Interviewer: The target is DNA topoisomerase IV from Cytophagales, possibly just one domain of it: MLYLLSLILIGYTSFSTNTCQSIKSGTFKTVSHIEGAAPITTIIERVGDIQYERSEQLGAAYKFKVEWINDCTYTLTWLETIKDENNFGYPEEMVLTIEVLEVNADYYIQSASSNLFDDKIEGRVEIIK

The starting design is a 70-residue minibinder: MDKEKIKKKLKDKNPPVQDLVLAVVEQVDDKDSDVDDDEVVDYVLYLLEPNPDFALALAKLEKKFGVKVS

Co-folded model of the target and the binder:
Amino acid sequence: MLYLLSLILIGYTSFSTNTCQSIKSGTFKTVSHIEGAAPITTIIERVGDIQYERSEQLGAAYKFKVEWINDCTYTLTWLETIKDENNFGYPEEMVLTIEVLEVNADYYIQSASSNLFDDKIEGRVEIIK
Amino acid sequence: MDKEKIKKKLKDKNPPVQDLVLAVVEQVDDKDSDVDDDEVVDYVLYLLEPNPDFALALAKLEKKFGVKVS
């Protein structure tokens, strides 16, 4: 009886897989919301060493180079601006560093930072199935 | 806050960006009526320029002005 409960508990904790390999490519989504405005959605498509990001609300779409520096940390560098309806302009020298902190079936948690800003920002990224 | 003045300043931005900026200004004015609305508008637009990750821009807005982000 105790053996079976112990096995169940071990199995439960083992189902919390934290494998960064599973999100090295795929389609992902973030949603951000400030009260009083519509939510802003970003669609992320990561394939090999290329990542596309787009937001219809921001009228923006970009292509980045992906470089994994360890199993769970990668950098993004700008390759191309595909759409920029608001003329924001992407700073071409910016390098984003993304550290993947947790991976679940439906989402992963990341910590983002850049060479141009001193803040580290945690964010939840939805995995689109 | 003079919403029509801010809308004129934002006339070259699409509606979702206009609404985002107005929402930030409104929240800032609710917390501190002494903050210059033009300064808030310029800062929000400045943050959107260098941040392809919108979550980073919103986190900076929350830190600087105390706006609520979800």
């Amino acid at each position: 009886m105790l053996y079976l409960l112990s096995l169940i508990l071990i199995g439960y904790t083992s189902f919390s897989t934290n494998t960064c390999q599973s999100i090295k490519s795929g389609t992902f989504k973030t949603v951000s919301h400030i009260e009083g405005a519509a939510p802003i959605t970003t669609i992320i498509e990561r394939v090999g060493d290329i990542q596309y990001e787009r937001s219809e609300q921001l009228g923006a779409a970009y292509k980045f180079k992906v470089e994994w520096i360890n199993d769970c940390t990668y950098t993004l560098t700008w390759l191309e601006t595909i759409k920029d309806e608001n003329n924001f302009g992407y700073p071409e020298e910016m390098v984003l560093t993304i550290e993947v902190l947790e991976v679940n079936a439906d989402y992963y948690i990341q910590s983002a930072s850049s060479n141009l800003f001193d803040d580290k920002i945690e964010g939840r990224v939805e995995i689109i199935k | 806050m003079d919403k029509e003045k801010i809308k004129k300043k934002l006339k070259d931005k699409n509606p979702p960006v206009q609404d985002l900026v107005l929402a930030v200004v409104e929240q800032v004015d609710d917390k501190d009526s002494d903050v210059d609305d033009d300064e808030v508008v310029d800062y929000v637009l400045y943050l959107l320029e260098p941040n392809p990750d919108f979550a980073l821009a919103l986190a900076k807005l929350e830190k600087k002005f105390g706006v609520k982000v979800s």

How does it sit?

Designer: Binder Leu20, Leu58 and Val69 gather around target Ile34, while binder Val17, Leu48 and Glu49 meet target Phe88. Binder Pro52 lies against target aromatic rings, and helix 4 reaches target Phe117, Asp119 and Ile121. All structures and binding outcomes here come from computation, with no laboratory measurement.

Interviewer: Take the binder changes Glu49Phe + Pro50Lys, in helix 3. The old residues touch target Phe88 and Pro91, respectively.

Designer: Predicted binding is unchanged, so the baseline, our best design so far, stays. Phe49 adds target Gly89 and Lys50 shifts to target Phe117, without evident benefit.

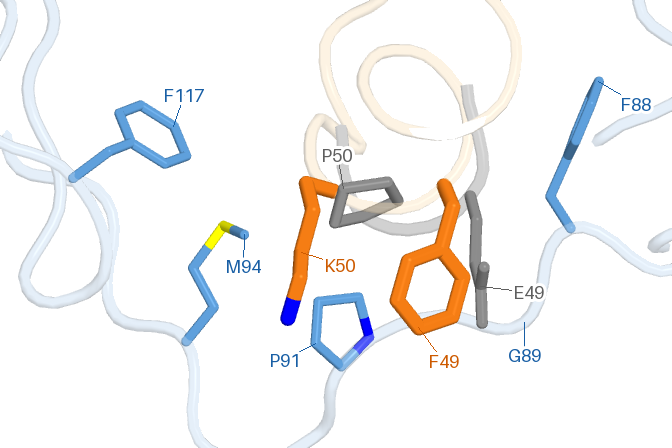
Glu49Phe + Pro50Lys near target Phe88 and Phe117, with old side chains gray, new ones orange and target residues blue. In every panel, a dashed line is a polar contact in that particular model; only those that persist from model to model count as bonds in the text.

Interviewer: What about Pro50Leu alone, at that Pro91 contact?

Designer: Predicted binding is improved, making this the baseline. Leucine still touches target Pro91, so the contacts offer little explanation; removing proline may relax the helix.

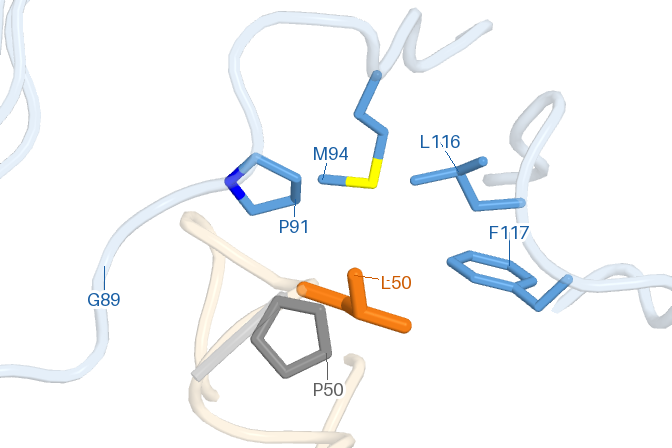
Pro50Leu beside target Pro91.

Interviewer: And Asp30Glu + Lys60Tyr? Asp30 has no lasting target contact. Lys60, in helix 4, now forms a salt bridge with target Asp119 and touches Ile121.

Designer: Predicted binding holds level, and neither is kept. Glu30 stays uninvolved. Tyr60 meets target Phe117 and Ile121 and hydrogen-bonds to Asp119's backbone, perhaps offsetting the lost salt bridge.

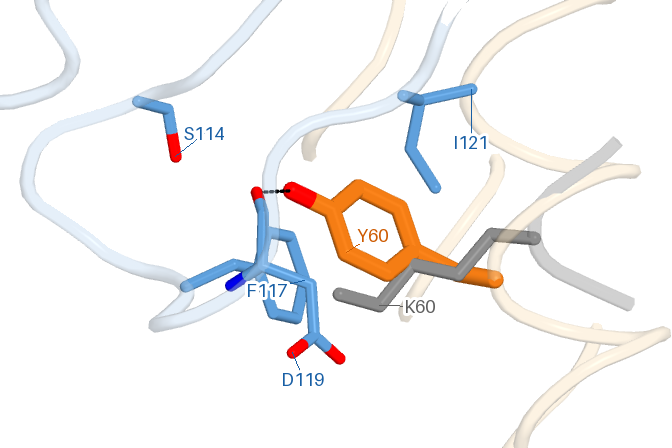
Lys60Tyr among target Phe117, Asp119 and Ile121.

Interviewer: Asp19Val + Ser70Trp? Asp19, in helix 2, grazes target Gly36 and Ala37; terminal Ser70 hydrogen-bonds to target His33's backbone.

Designer: The pair is expected to hurt and is dropped. Val19 touches target Ala37. Trp70 keeps the backbone-to-backbone bond and covers target His33 through Glu35, but loses serine's additional hydrogen bond, a possible cost.

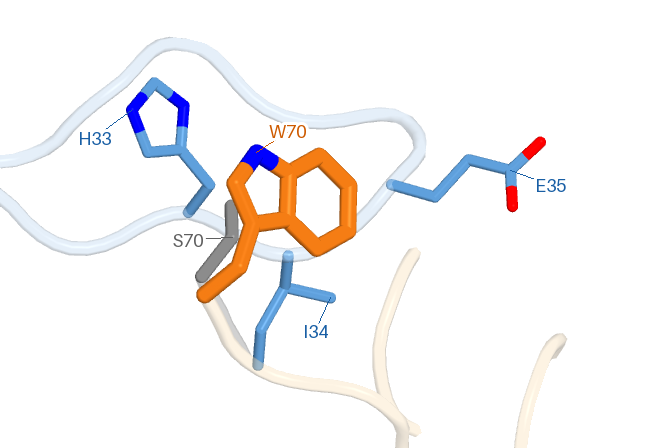
Ser70Trp along target His33, Ile34 and Glu35.

Interviewer: Suppose that same peripheral aspartate changes alone, as Asp19Thr.

Designer: Predicted binding is unchanged, as is the baseline. Thr19 rests on target Ala37, apparently a contact of little value.

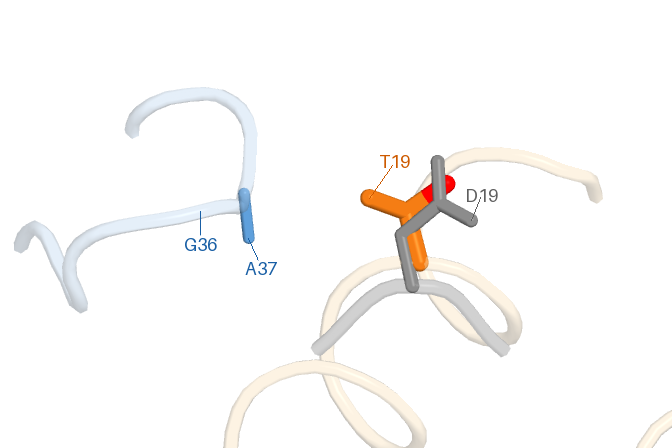
Asp19Thr near target Gly36 and Ala37.

Interviewer: Pro52Ile + Lys68Ile alters loop residues. Pro52 sits against target Tyr62, Phe64 and Tyr90, while Lys68 skims target His33 through Glu35.

Designer: No difference is predicted, so both are set aside. Ile52 retains the aromatic contacts and reaches target Glu53, while Ile68 remains marginal. Proline seems replaceable here.

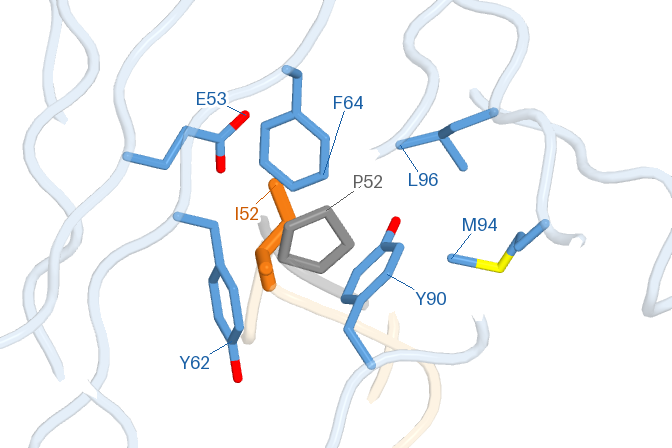
Pro52Ile beside target Glu53, Tyr62, Phe64 and Tyr90.

Interviewer: Does Leu50Glu matter, given that leucine touches target Pro91?

Designer: Predicted binding stays about the same, and leucine remains. Glu50 contacts target Phe117 instead, suggesting this position needn't be hydrophobic.

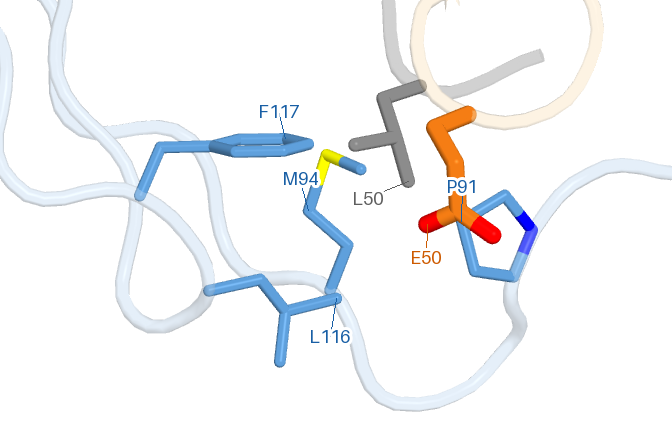
Leu50Glu near target Pro91 and Phe117.

Interviewer: Consider Leu20Phe + Pro52Arg. Leu20, in helix 2, meets target Ile34, and Pro52 meets the aromatic cluster.

Designer: Predicted binding is reduced, so the baseline stands. Arg52 keeps the aromatics and forms a salt bridge with target Glu53. Phe20 still touches Ile34, but binder Val69 no longer does. Either larger side chain might crowd its site.

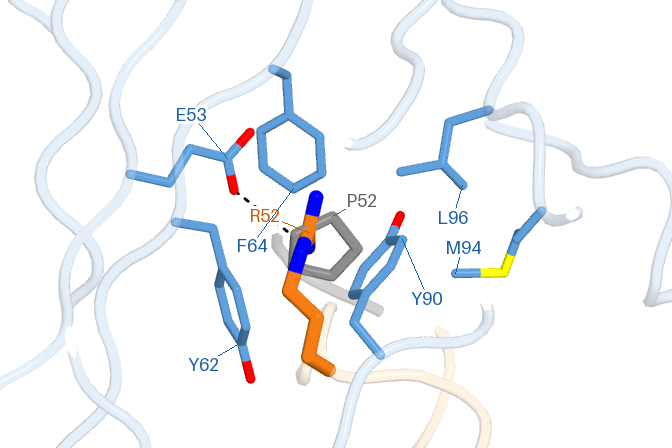
Pro52Arg beside target Glu53, Tyr62, Phe64 and Tyr90.

Interviewer: How about Lys13Arg + Leu20Val? The loop lysine touches target Asn86 and bonds to its backbone; the leucine contacts target Ile34.

Designer: Predicted binding is unchanged, and neither carries forward. Both replacements preserve those contacts. Binder Val24 also reaches Ile34, possibly compensating for the smaller residue at 20.

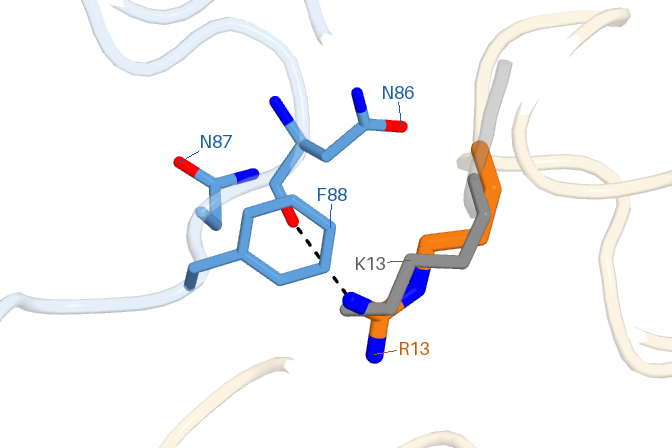
Lys13Arg next to target Asn86.

Interviewer: And Leu20Phe + Leu50Pro, where the leucines touch target Ile34 and Pro91?

Designer: That is expected to hurt, and we retain both leucines. Phe20 extends to target Ile40, while Pro50 keeps Pro91. Restoring proline undoes an earlier gain, so phenylalanine can't be singled out.

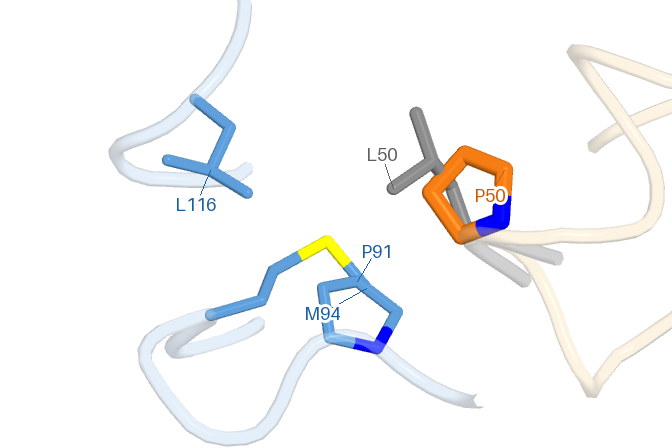
Leu50Pro beside target Pro91.

Interviewer: Tyr46Phe changes a helix 3 residue with no consistent target contact.

Designer: Predicted binding doesn't move, so tyrosine stays. Phe46 makes no lasting contact either, and the hydroxyl seems dispensable.

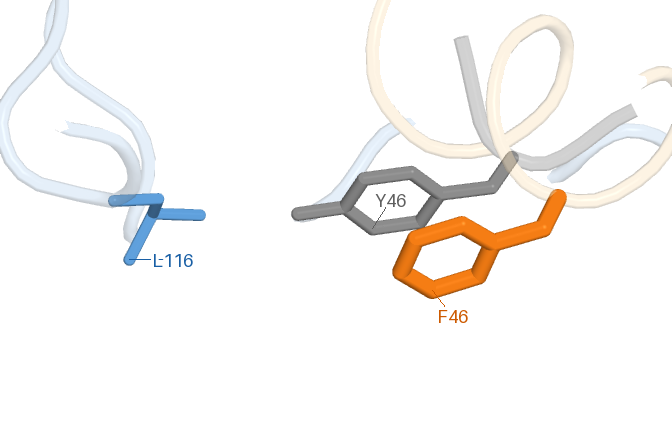
Tyr46Phe near target Leu116.

Interviewer: What about Leu50Asn + Lys60Tyr? Leu50 touches target Pro91; Lys60 pairs with target Asp119 and touches Ile121.

Designer: Predicted binding is greatly improved, and this becomes the baseline. Tyr60 lies against target Phe117, Asp119 and Ile121, bonding to Asp119's backbone. Binder Asn50, Tyr46, Leu47 and Asn51 also close around Phe117, plausibly burying its ring. Tyr60 brought no gain alongside Glu30, and Asn50 hasn't appeared alone, so credit belongs to the pair.

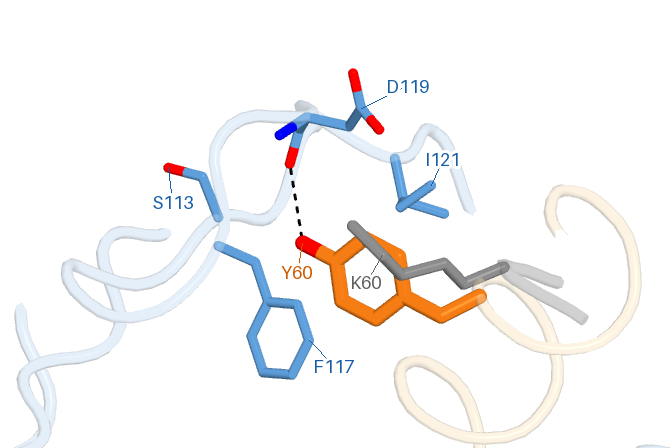
Lys60Tyr among target Phe117, Asp119 and Ile121.

Interviewer: Take Tyr46Leu + Ala55Ile. Tyr46 now touches target Phe117, and Ala55, in helix 4, touches target Thr30.

Designer: Predicted binding is sharply reduced, so both are discarded. Leu46 loses Phe117, Ile55 stays on Thr30, and binder Phe54 leaves target Phe88. The missing ring or the added bulk at 55 could be responsible.

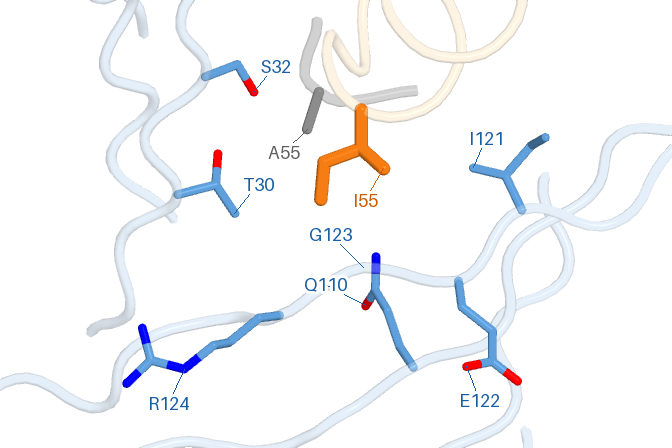
Ala55Ile near target Thr30, Ser32 and Ile121.

Interviewer: Phe54Thr + Tyr60Phe? Phe54, in helix 4, spans target Ser55, Leu58, Ala60, Tyr62 and Phe88. Tyr60 has its Phe117 patch and Asp119 backbone bond.

Designer: These are expected to hurt, leaving the baseline in place. Thr54 reaches only target Ile40 and Leu58, while Phe60 keeps its packing but lacks the bonding hydroxyl. Either loss may matter.

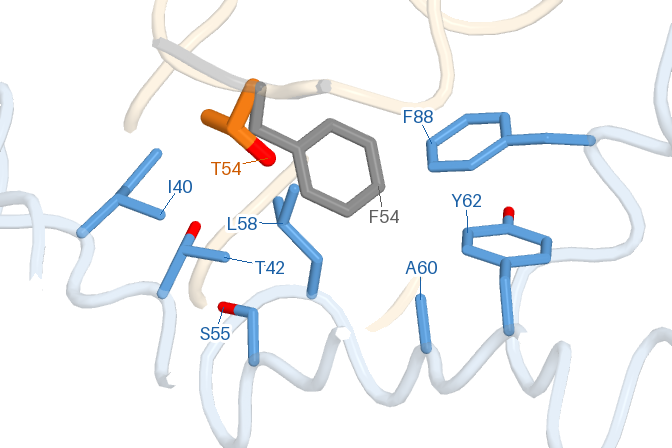
Phe54Thr near target Ile40, Leu58, Tyr62 and Phe88.

Interviewer: And Tyr60Ile + Ser70Phe, whose old residues bond to the backbones of target Asp119 and His33?

Designer: Predicted binding is reduced, and neither is adopted. Ile60 loses its hydrogen bond and target Ile121. Phe70 touches target His33 and Glu35, retaining only the backbone-to-backbone bond. Hydrophobic contact may not make up for those hydroxyls.

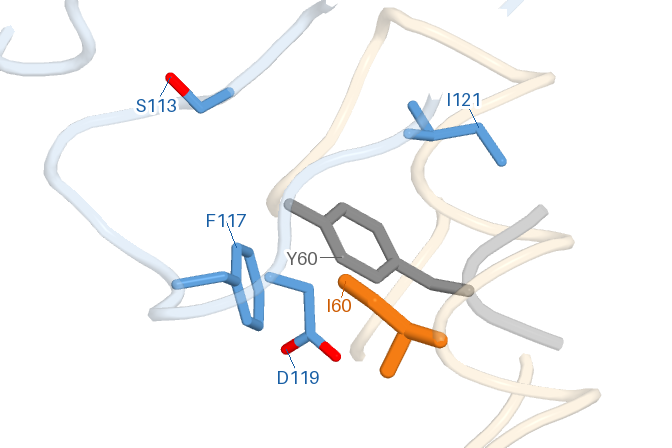
Tyr60Ile near target Phe117, Asp119 and Ile121.

Interviewer: Consider Glu49Arg + Pro52Thr. Glu49 touches target Phe88; Pro52 contacts target Tyr62, Phe64, Tyr90 and Met94.

Designer: Predicted binding is improved, and both enter the baseline. Arg49 runs along target Phe88, Gly89 and Tyr90, bonding to Tyr90's backbone. Thr52 keeps Tyr62 and Phe64 and hydrogen-bonds to target Glu53. Binder Asp53 gains a bond to target Thr30 and sheds its like-charge contact with Glu53. Better polar matching probably helps, though the changes aren't separated.

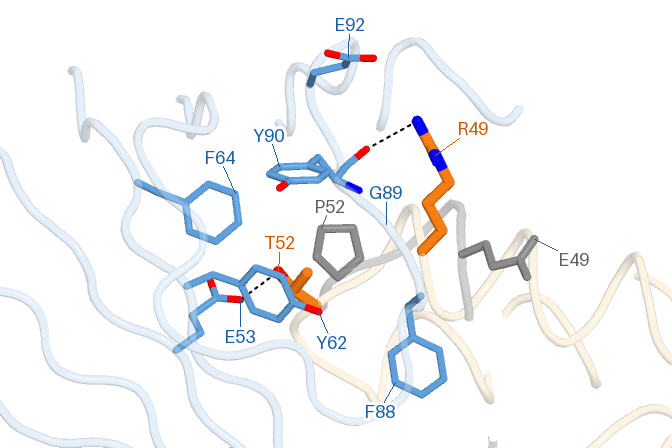
Glu49Arg + Pro52Thr near target Glu53, Tyr62, Phe88 and Tyr90.

Interviewer: What of Tyr46Phe + Leu47Phe, both at helix 3 positions touching target Phe117?

Designer: Predicted binding is unchanged, so neither is taken up. Phe46 holds the contact and Phe47 loses it, suggesting that Leu47's contribution is modest.

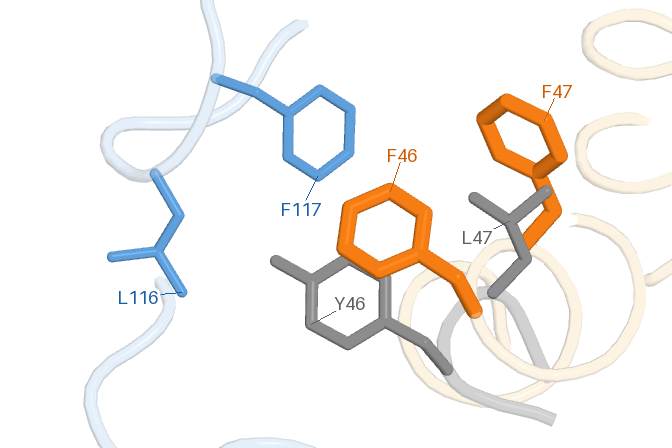
Tyr46Phe + Leu47Phe near target Leu116 and Phe117.

Interviewer: And Leu48Glu, where the helix 3 leucine rests on target Phe88?

Designer: It is expected to hurt severely and isn't kept. Glu48 still touches Phe88, but burying a carboxylate against that ring is probably costly. Elsewhere, binder Leu20 loses target Ile34, and binder Gln27 and Arg49 lose their hydrogen bonds to the target.

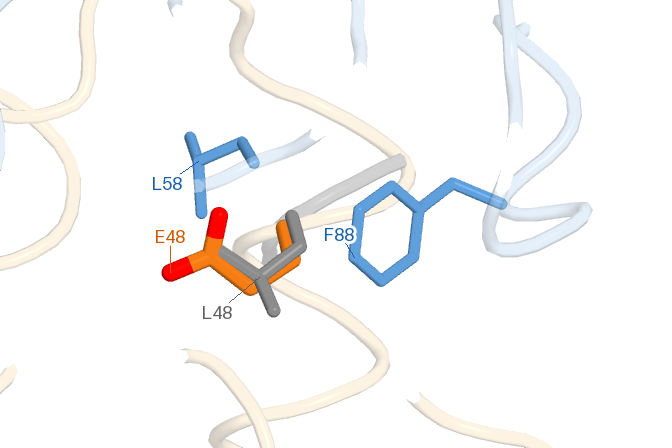
Leu48Glu beside target Leu58 and Phe88.

Interviewer: Which design comes out best overall?

Designer: The one carrying Glu49Arg + Pro50Asn + Pro52Thr + Lys60Tyr. Its predicted binding is greatly improved over the start, and its interface is confidently modelled: MDKEKIKKKLKDKNPPVQDLVLAVVEQVDDKDSDVDDDEVVDYVLYLLRNNTDFALALAYLEKKFGVKVS

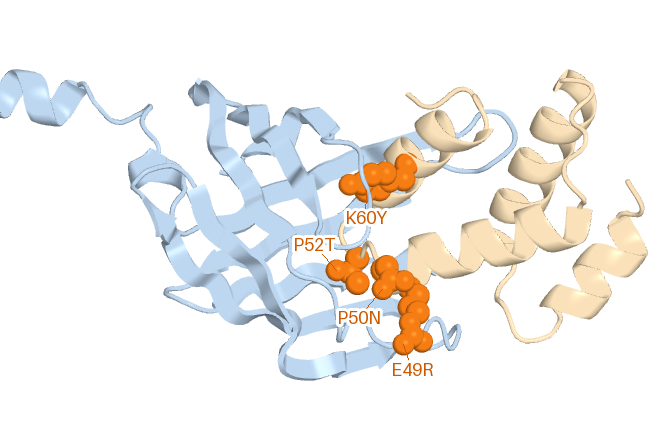
The final complex, with the target pale blue, the binder pale orange and side chains differing from the start as orange spheres.

Interviewer: So what does this target want from a binder?

Designer: The predictions favor hydrophobic cover for its aromatic rings, bordered by hydrogen bonds. Against target Phe88, that means leucine at binder 48, the clearest single-position result, probably supported by Phe54. Around target Phe117, they favor Asn50 together with Tyr60, whose hydroxyl reaches Asp119's backbone, plus tyrosine or phenylalanine at 46. They also favor Arg49 with Thr52, bonding to target Tyr90 and Glu53. Leucine or valine at binder 20 suits target Ile34, and Ser70 suits target His33.

Avoid glutamate at binder 48 and proline at 50. Paired changes also caution, less firmly, against large aromatics at 20 or 70, bulk at 55, and removing the ring at 46 or 54 or the hydroxyl at 60. Added contacts alone don't reliably improve predicted binding.